# Mutations in a minibinder against a bacterial trans-aconitate 2-methyltransferase

Target, bacterial trans-aconitate 2-methyltransferase: MLLDRTLGDTAAMLGIVVDEHPEAARVIALYDRHAAAWSRDRGDRLIERAWLDRFVASLPGQRRTVLDVGCGTAVPIGQYLIEQGCHVHGVDSSSAMIAMRAARFPEHRWDVADMRALSLHRQFDGIIAWDSLFHLSAHDQRRMFPTLSRHAAPGAVLLFNSGPSAGEQIGSYQGEPLYHASLDESEYRDLLGDNGFDVIAHAVTDPTCGQRTIWLAQQA

Starting minibinder: SEEVRRLLEESREVFAEHAEEVRREFPDFSYFERFEELLFEETDDPEEQARILRGFIRWLRRR

A model of the two together, with the target as the first chain:
Amino acid sequence: MLLDRTLGDTAAMLGIVVDEHPEAARVIALYDRHAAAWSRDRGDRLIERAWLDRFVASLPGQRRTVLDVGCGTAVPIGQYLIEQGCHVHGVDSSSAMIAMRAARFPEHRWDVADMRALSLHRQFDGIIAWDSLFHLSAHDQRRMFPTLSRHAAPGAVLLFNSGPSAGEQIGSYQGEPLYHASLDESEYRDLLGDNGFDVIAHAVTDPTCGQRTIWLAQQA
Amino acid sequence: SEEVRRLLEESREVFAEHAEEVRREFPDFSYFERFEELLFEETDDPEEQARILRGFIRWLRRR
């Protein structure tokens, strides 16, 4: 009977978090190791421009303060927001990507941080999590929405992308496994609503944006 | 260019001056060559390279 103790119970006793997909825990290090390759592959084309224009147009007031969560994976987005007069605070767990951002855009703020434990003690008019949130496990994604809400100023706009449907997928980047997870549409809507965000636009597999599934929401 | 070469030398020296703090704070960024690799992949324009290197030196000195 005492031999029925599960692996999860044992890991909890040892203070070890058991992730259903160990490759989710490795995404941070993967992008840090391949920062140069990712910068090269991303290039400077801005297929996201239409969505970024909607995001900027929806920002409340005149401050244009923007939190860029996982900013290392969305190189031309941060540059575009800066060019549109936004005051960017970017965070990423990759120190190499943050160093490049800080060197390239020294008048903006850049911090090495794990988004899962983010606490900047600031609220922003806009929050963007582009090509970043879906690298978290489903559990961690659910926990992100209260975290994002705590960083949202009144009327804040949130822009992020996800997979088109619930599930986990392991891709490959530079010969290494790359974890991806998504919640279903109804769960994202519930998470947004529970944290004070109204969905103002949503597209599934948008052909004009690289088949991305995109969410634009705003706090009431 | 000669300005980029000079700035690379200066960046390497400033990085070395802060190496212990950088290694402790950023374990995966413990060597200057990783930044140098990123710089040359980011742009081929010497003026942009110089601008980024000046920003990097300033960022290091704030550590």

All structures and binding effects described here were computed rather than measured.

Mutant 1. Changing phenylalanine 26 to valine, in a loop of the binder, left predicted affinity about the same. Neither version settled into a reliable position on the target, so the smaller side chain could not be judged by its contacts. The starting design remained the incumbent.

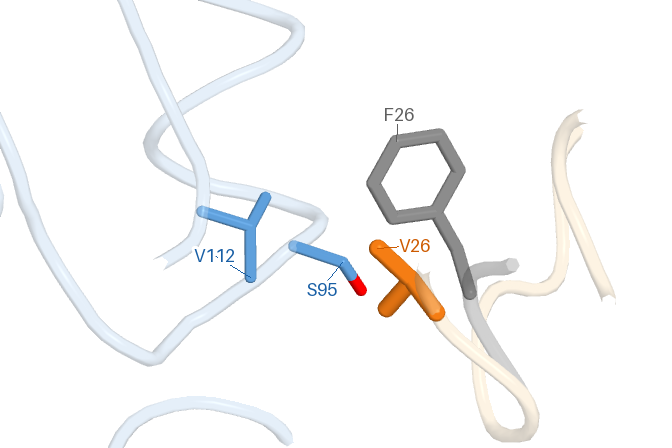
Phenylalanine 26 to valine near target Ser95 and Val112, with the old side chain in gray, the new in orange and target residues in blue. Only one of the repeated predictions is pictured each time, with dashes for its possible hydrogen bonds; some don't hold up in repeat predictions, and the text doesn't count them.

Mutant 2. The modelled interaction got weaker with glutamate 42 to alanine, in the second helix. The mutation removed a negative charge and most of the side chain, but with both placements uncertain, no lost contact could be identified. Glu42 stayed.

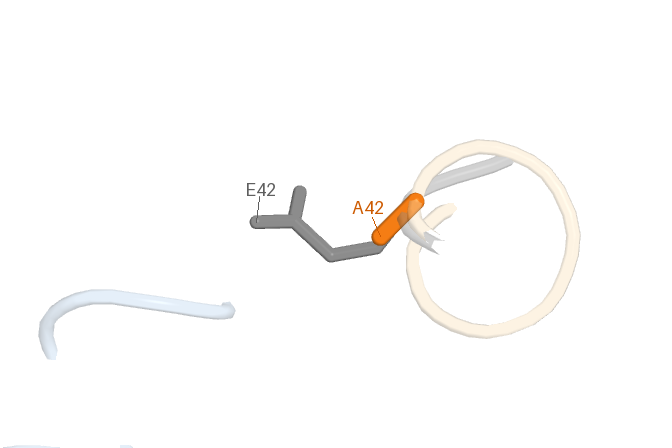
Glutamate 42 to alanine, with the old binder laid onto the new pose and no target residue close enough to draw.

Mutant 3. Glycine 55 to arginine, in the third helix, lowered predicted affinity. A long, charged side chain now stood where there had been none, but the binder still lacked a dependable placement and the cause was unclear. Gly55 was retained.

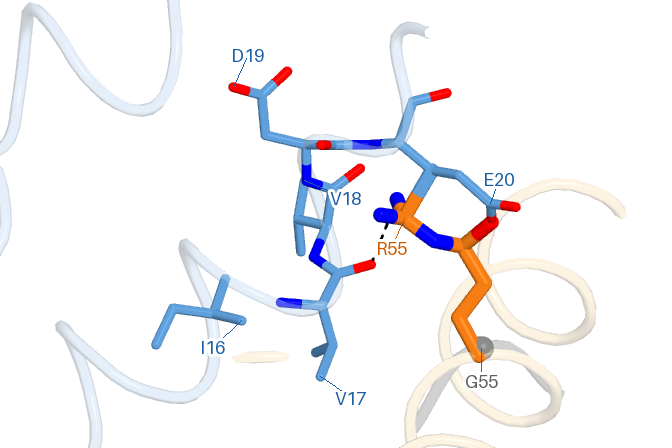
Glycine 55 to arginine beside target Ile16 through Glu20, with the old binder laid onto the new pose.

Mutant 4. With glutamate 21 to aspartate, in the first helix, predicted affinity was higher, and this mutant became the incumbent. The binder now took up a defined position. Asp21, equally charged but one methylene shorter, made no lasting contact with the target, so its contacts did not explain the gain.

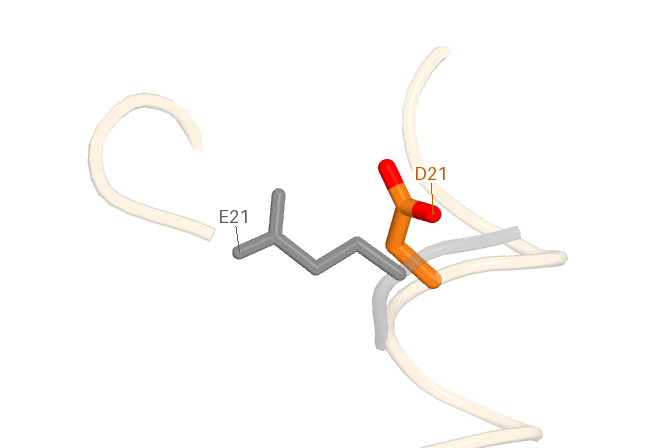
Glutamate 21 to aspartate, with no target residue close enough to draw.

Mutant 5. Arginine 34 to glutamate and leucine 38 to phenylalanine, both in the second helix, made the modelled interaction far weaker. Arg34 had hydrogen-bonded to the backbone of target Asp32 and Arg33, while Leu38 had nestled against target Ala35, Ala36, Ala96 and Met97. The mutant had no reliable placement. Lost hydrogen bonds or an oversized ring could each have been responsible, and the pair was discarded.

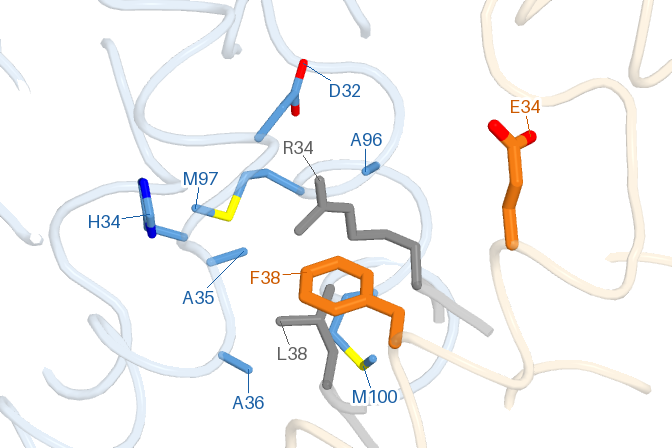
Arginine 34 to glutamate and leucine 38 to phenylalanine, with target Asp32, His34, Ala35, Ala36, Ala96, Met97 and Met100.

Mutant 6. Predicted affinity was lower for isoleucine 52 to tyrosine, in the third helix. Ile52 had rested against target Met100 and Arg104, whereas the mutant's position became uncertain. A large ring with a polar tip probably fitted poorly where a compact aliphatic group had sat. The incumbent stood.

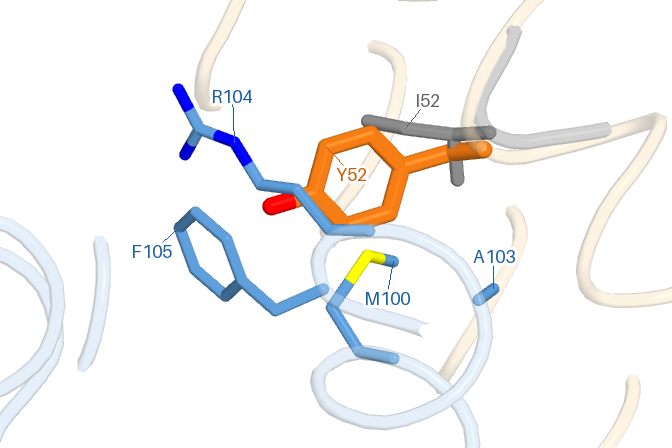
Isoleucine 52 to tyrosine, laid onto the earlier design's pose, with target Met100, Ala103, Arg104 and Phe105.

Mutant 7. Serine 30 to isoleucine, in the loop, together with arginine 34 to glutamate strengthened the modelled interaction, and both were carried forward. Neither serine nor isoleucine at 30 had a steady target contact. Glu34 gave up the arginine's hydrogen bonds and only grazed target Ala96. Elsewhere, binder Asp28 gained a hydrogen bond to the backbone of target Ser95, and binder Phe29 left target Ala99. A loop adjustment may have helped, though neither mutation could be credited alone. That Glu34 was acceptable here suggested, without proving, that Phe38 had been the difficulty in mutant 5.

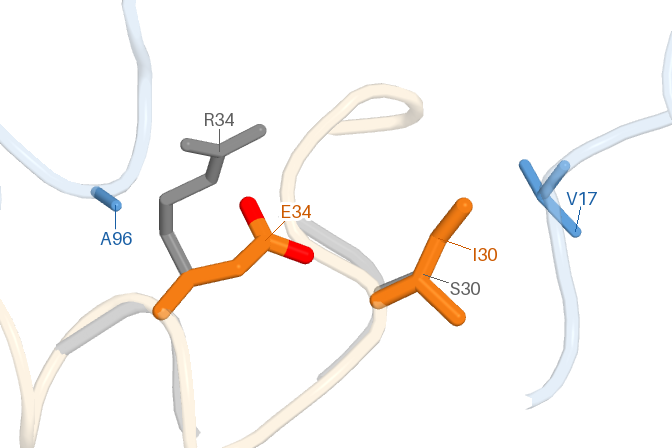
Serine 30 to isoleucine and arginine 34 to glutamate, with target Val17 and Ala96 and the old binder laid onto the new pose.

Mutant 8. Valine 22 to leucine, in the first helix, and isoleucine 52 to leucine gave a much higher predicted affinity and a new incumbent. Residue 22 had no persistent target contact before or after. The binder shifted, and residue 52 exchanged target Met100 for Ala103 while staying against Arg104. In the loop, Phe26 and Asp28 let go of target Ser95, while Ile30 came to lie against it and hydrogen-bonded to it through its own backbone. Binder Phe29 reached target Val112. Leucine branches farther from the backbone than valine or isoleucine and suits helices better, which may have reseated the binder, but the two contributions were not separated.

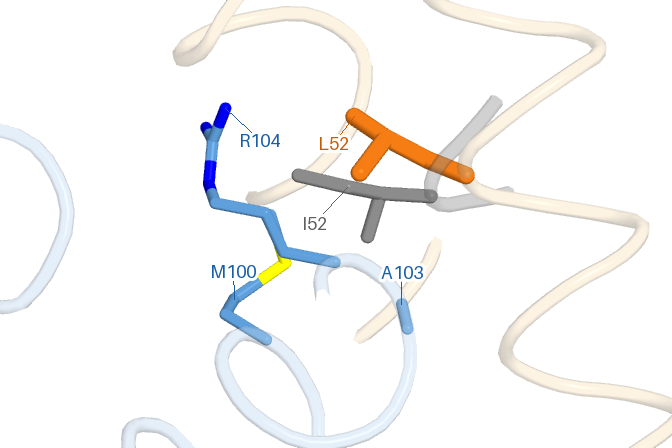
Isoleucine 52 to leucine, with target Met100, Ala103 and Arg104.

Mutant 9. Tyrosine 31 to arginine, in the loop, and glutamate 48 to glutamine, in the third helix, left the modelled interaction essentially unchanged. Neither residue at 31 engaged the target steadily. Neutral Gln48 lost the salt bridge to target Arg104. Binder Arg51 also left Arg104, shedding a hydrogen bond along with a like-charge repulsion, and binder Trp59 left target Ile98. Meanwhile, binder Phe26 and Phe29 gained packing on target Asp111 and Ala99 respectively, though binder Glu25 drew near the similarly charged Asp111. Gains and losses may have cancelled, and neither mutation was kept.

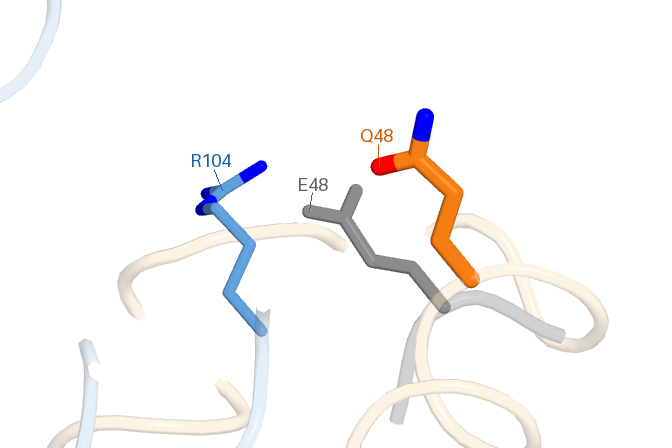
Glutamate 48 to glutamine, with target Arg104.

Mutant 10. The modelled interaction weakened with arginine 6 to glutamate, in the first helix, and glutamate 42 to asparagine. Residue 6 made no stable target contact in either form. Asn42 still lay against target Met100, but offered Arg104 only a hydrogen bond where glutamate had formed a salt bridge. The lost charge pairing was a plausible cause, and the incumbent was unchanged.

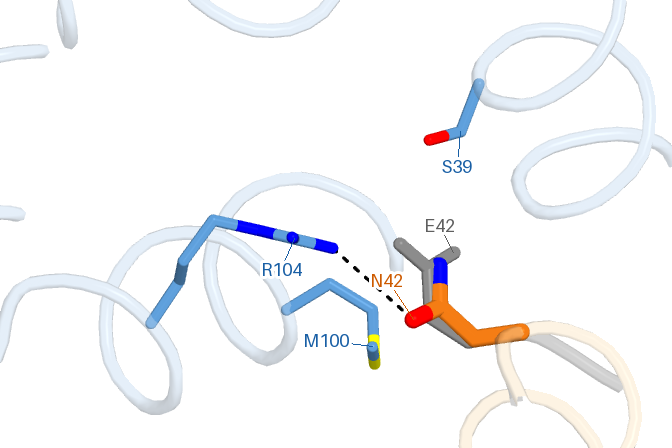
Glutamate 42 to asparagine, with target Ser39, Met100 and Arg104.

Mutant 11. Phenylalanine 29 to arginine, in the loop, combined with glutamate 42 to aspartate lowered predicted affinity sharply. Phe29 had covered target Ser95 and Val112, and Glu42 had bridged to Arg104, but the mutant could not be placed with confidence. Arginine would bring a charge to a hydrophobic contact, while aspartate would keep its charge but have less reach. Either might have done the damage, and both were dropped.

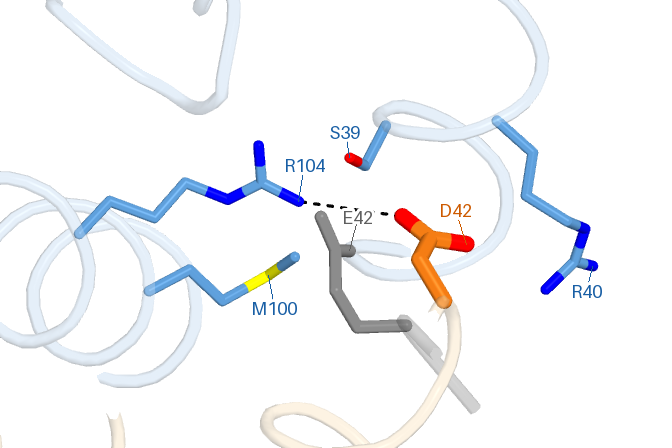
Glutamate 42 to aspartate, with target Ser39, Arg40, Met100 and Arg104.

Mutant 12. For glutamate 42 to asparagine alone, predicted affinity was far lower. Again the contact with target Met100 survived and the salt bridge to Arg104 became a hydrogen bond. This isolated the cost at position 42 and suggested that a shorter, neutral amide could not replace the carboxylate. The contacts did not show why the loss exceeded that in mutant 10. Glu42 was kept.

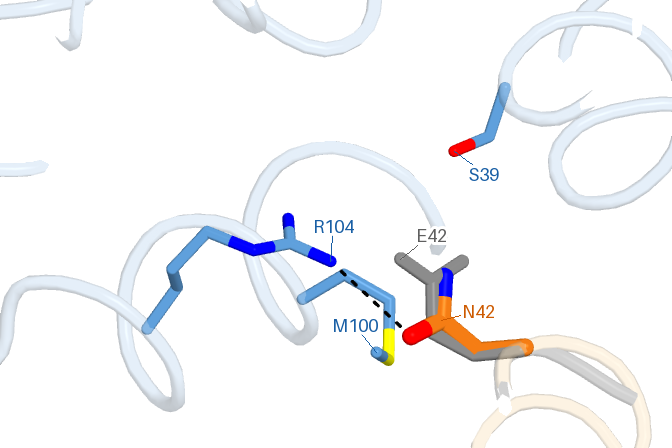
Glutamate 42 to asparagine, with target Ser39, Met100 and Arg104.

Mutant 13. Arginine 6 to glutamate and phenylalanine 15 to tyrosine, both in the first helix, made no appreciable difference to predicted affinity. Neither position held a steady target contact before or after, which probably explained the tolerance of a reversed charge and an added hydroxyl. The incumbent remained.

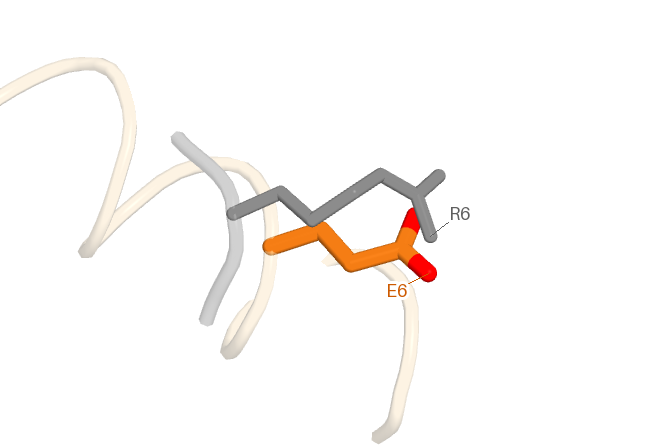
Arginine 6 to glutamate, with no target residue close enough to draw.

Mutant 14. The modelled interaction became much weaker on changing isoleucine 30 to threonine. Ile30 had packed against target Ser95 and Ala96, and with threonine the binder lost its defined position. Threonine is also β-branched and could in principle make the same backbone hydrogen bond to Ser95, so the loop probably depended on isoleucine's larger nonpolar surface. Ile30 stayed.

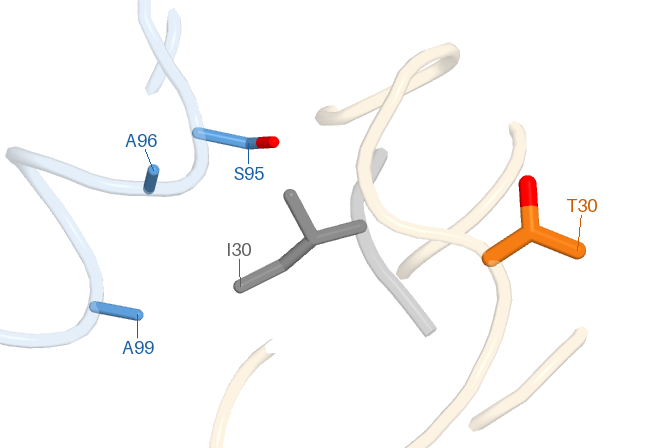
Isoleucine 30 to threonine, laid onto the earlier design's pose, with target Ser95, Ala96 and Ala99.

Mutant 15. Phenylalanine 29 to tyrosine and phenylalanine 35 to isoleucine, the latter in the second helix, gave a far lower predicted affinity and were not adopted. Phe35 had spread across target Ala99, Met100 and Ala103, and the mutant had no trustworthy placement. Isoleucine may have covered that patch less well, or the tyrosine hydroxyl may have disturbed the fit at target Ser95 and Val112.

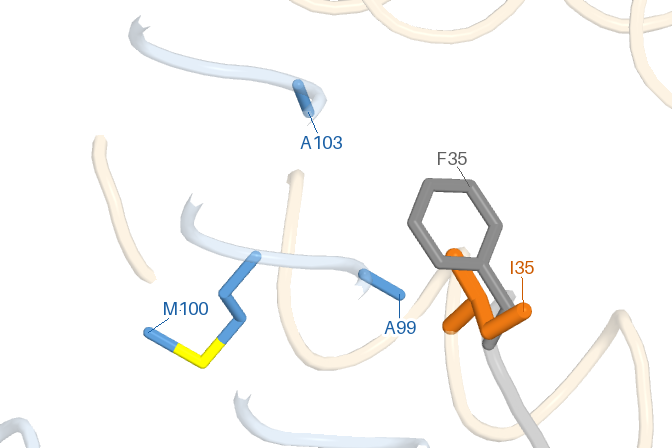
Phenylalanine 35 to isoleucine, with target Ala99, Met100 and Ala103.

The best design was mutant 8, which carried Asp21, Leu22, Ile30, Glu34 and Leu52. Its interface was modelled with confidence, and its predicted affinity was far higher than that of the starting design.

Final minibinder: SEEVRRLLEESREVFAEHAEDLRREFPDFIYFEEFEELLFEETDDPEEQARLLRGFIRWLRRR

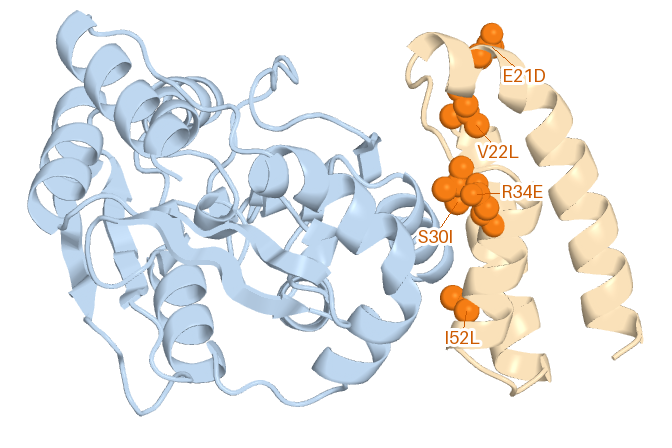
The final complex, with the target in pale blue, the binder in pale orange and side chains that differ from the start as orange spheres.

The predictions favored nonpolar cover for the target helix running from Ser95 to Arg104, whose small alanines leave room for hydrophobic side chains. The binder supplied aromatic rings at Phe35, Phe56 and Trp59, and aliphatic groups at Ile30, Leu38 and Leu52. Its loop residues Phe26 and Phe29 extended the cover to target Val112.

At the edge of this patch, the predictions favored a long, acidic side chain at binder position 42 to pair with target Arg104, while the salt bridge from Glu48 appeared more dispensable. Binder Arg58 paired with target Glu107, and Arg51, Trp59 and Arg62 hydrogen-bonded to the target backbone, although these residues and Phe26 and Phe56 were not varied in the final pose.

The models disfavored neutral replacements at 42, threonine at 30 and tyrosine at 52. Phenylalanine at 38, isoleucine at 35, aspartate at 42, and arginine or tyrosine at 29 also looked worth avoiding, with less certainty, because each was tried only alongside another mutation.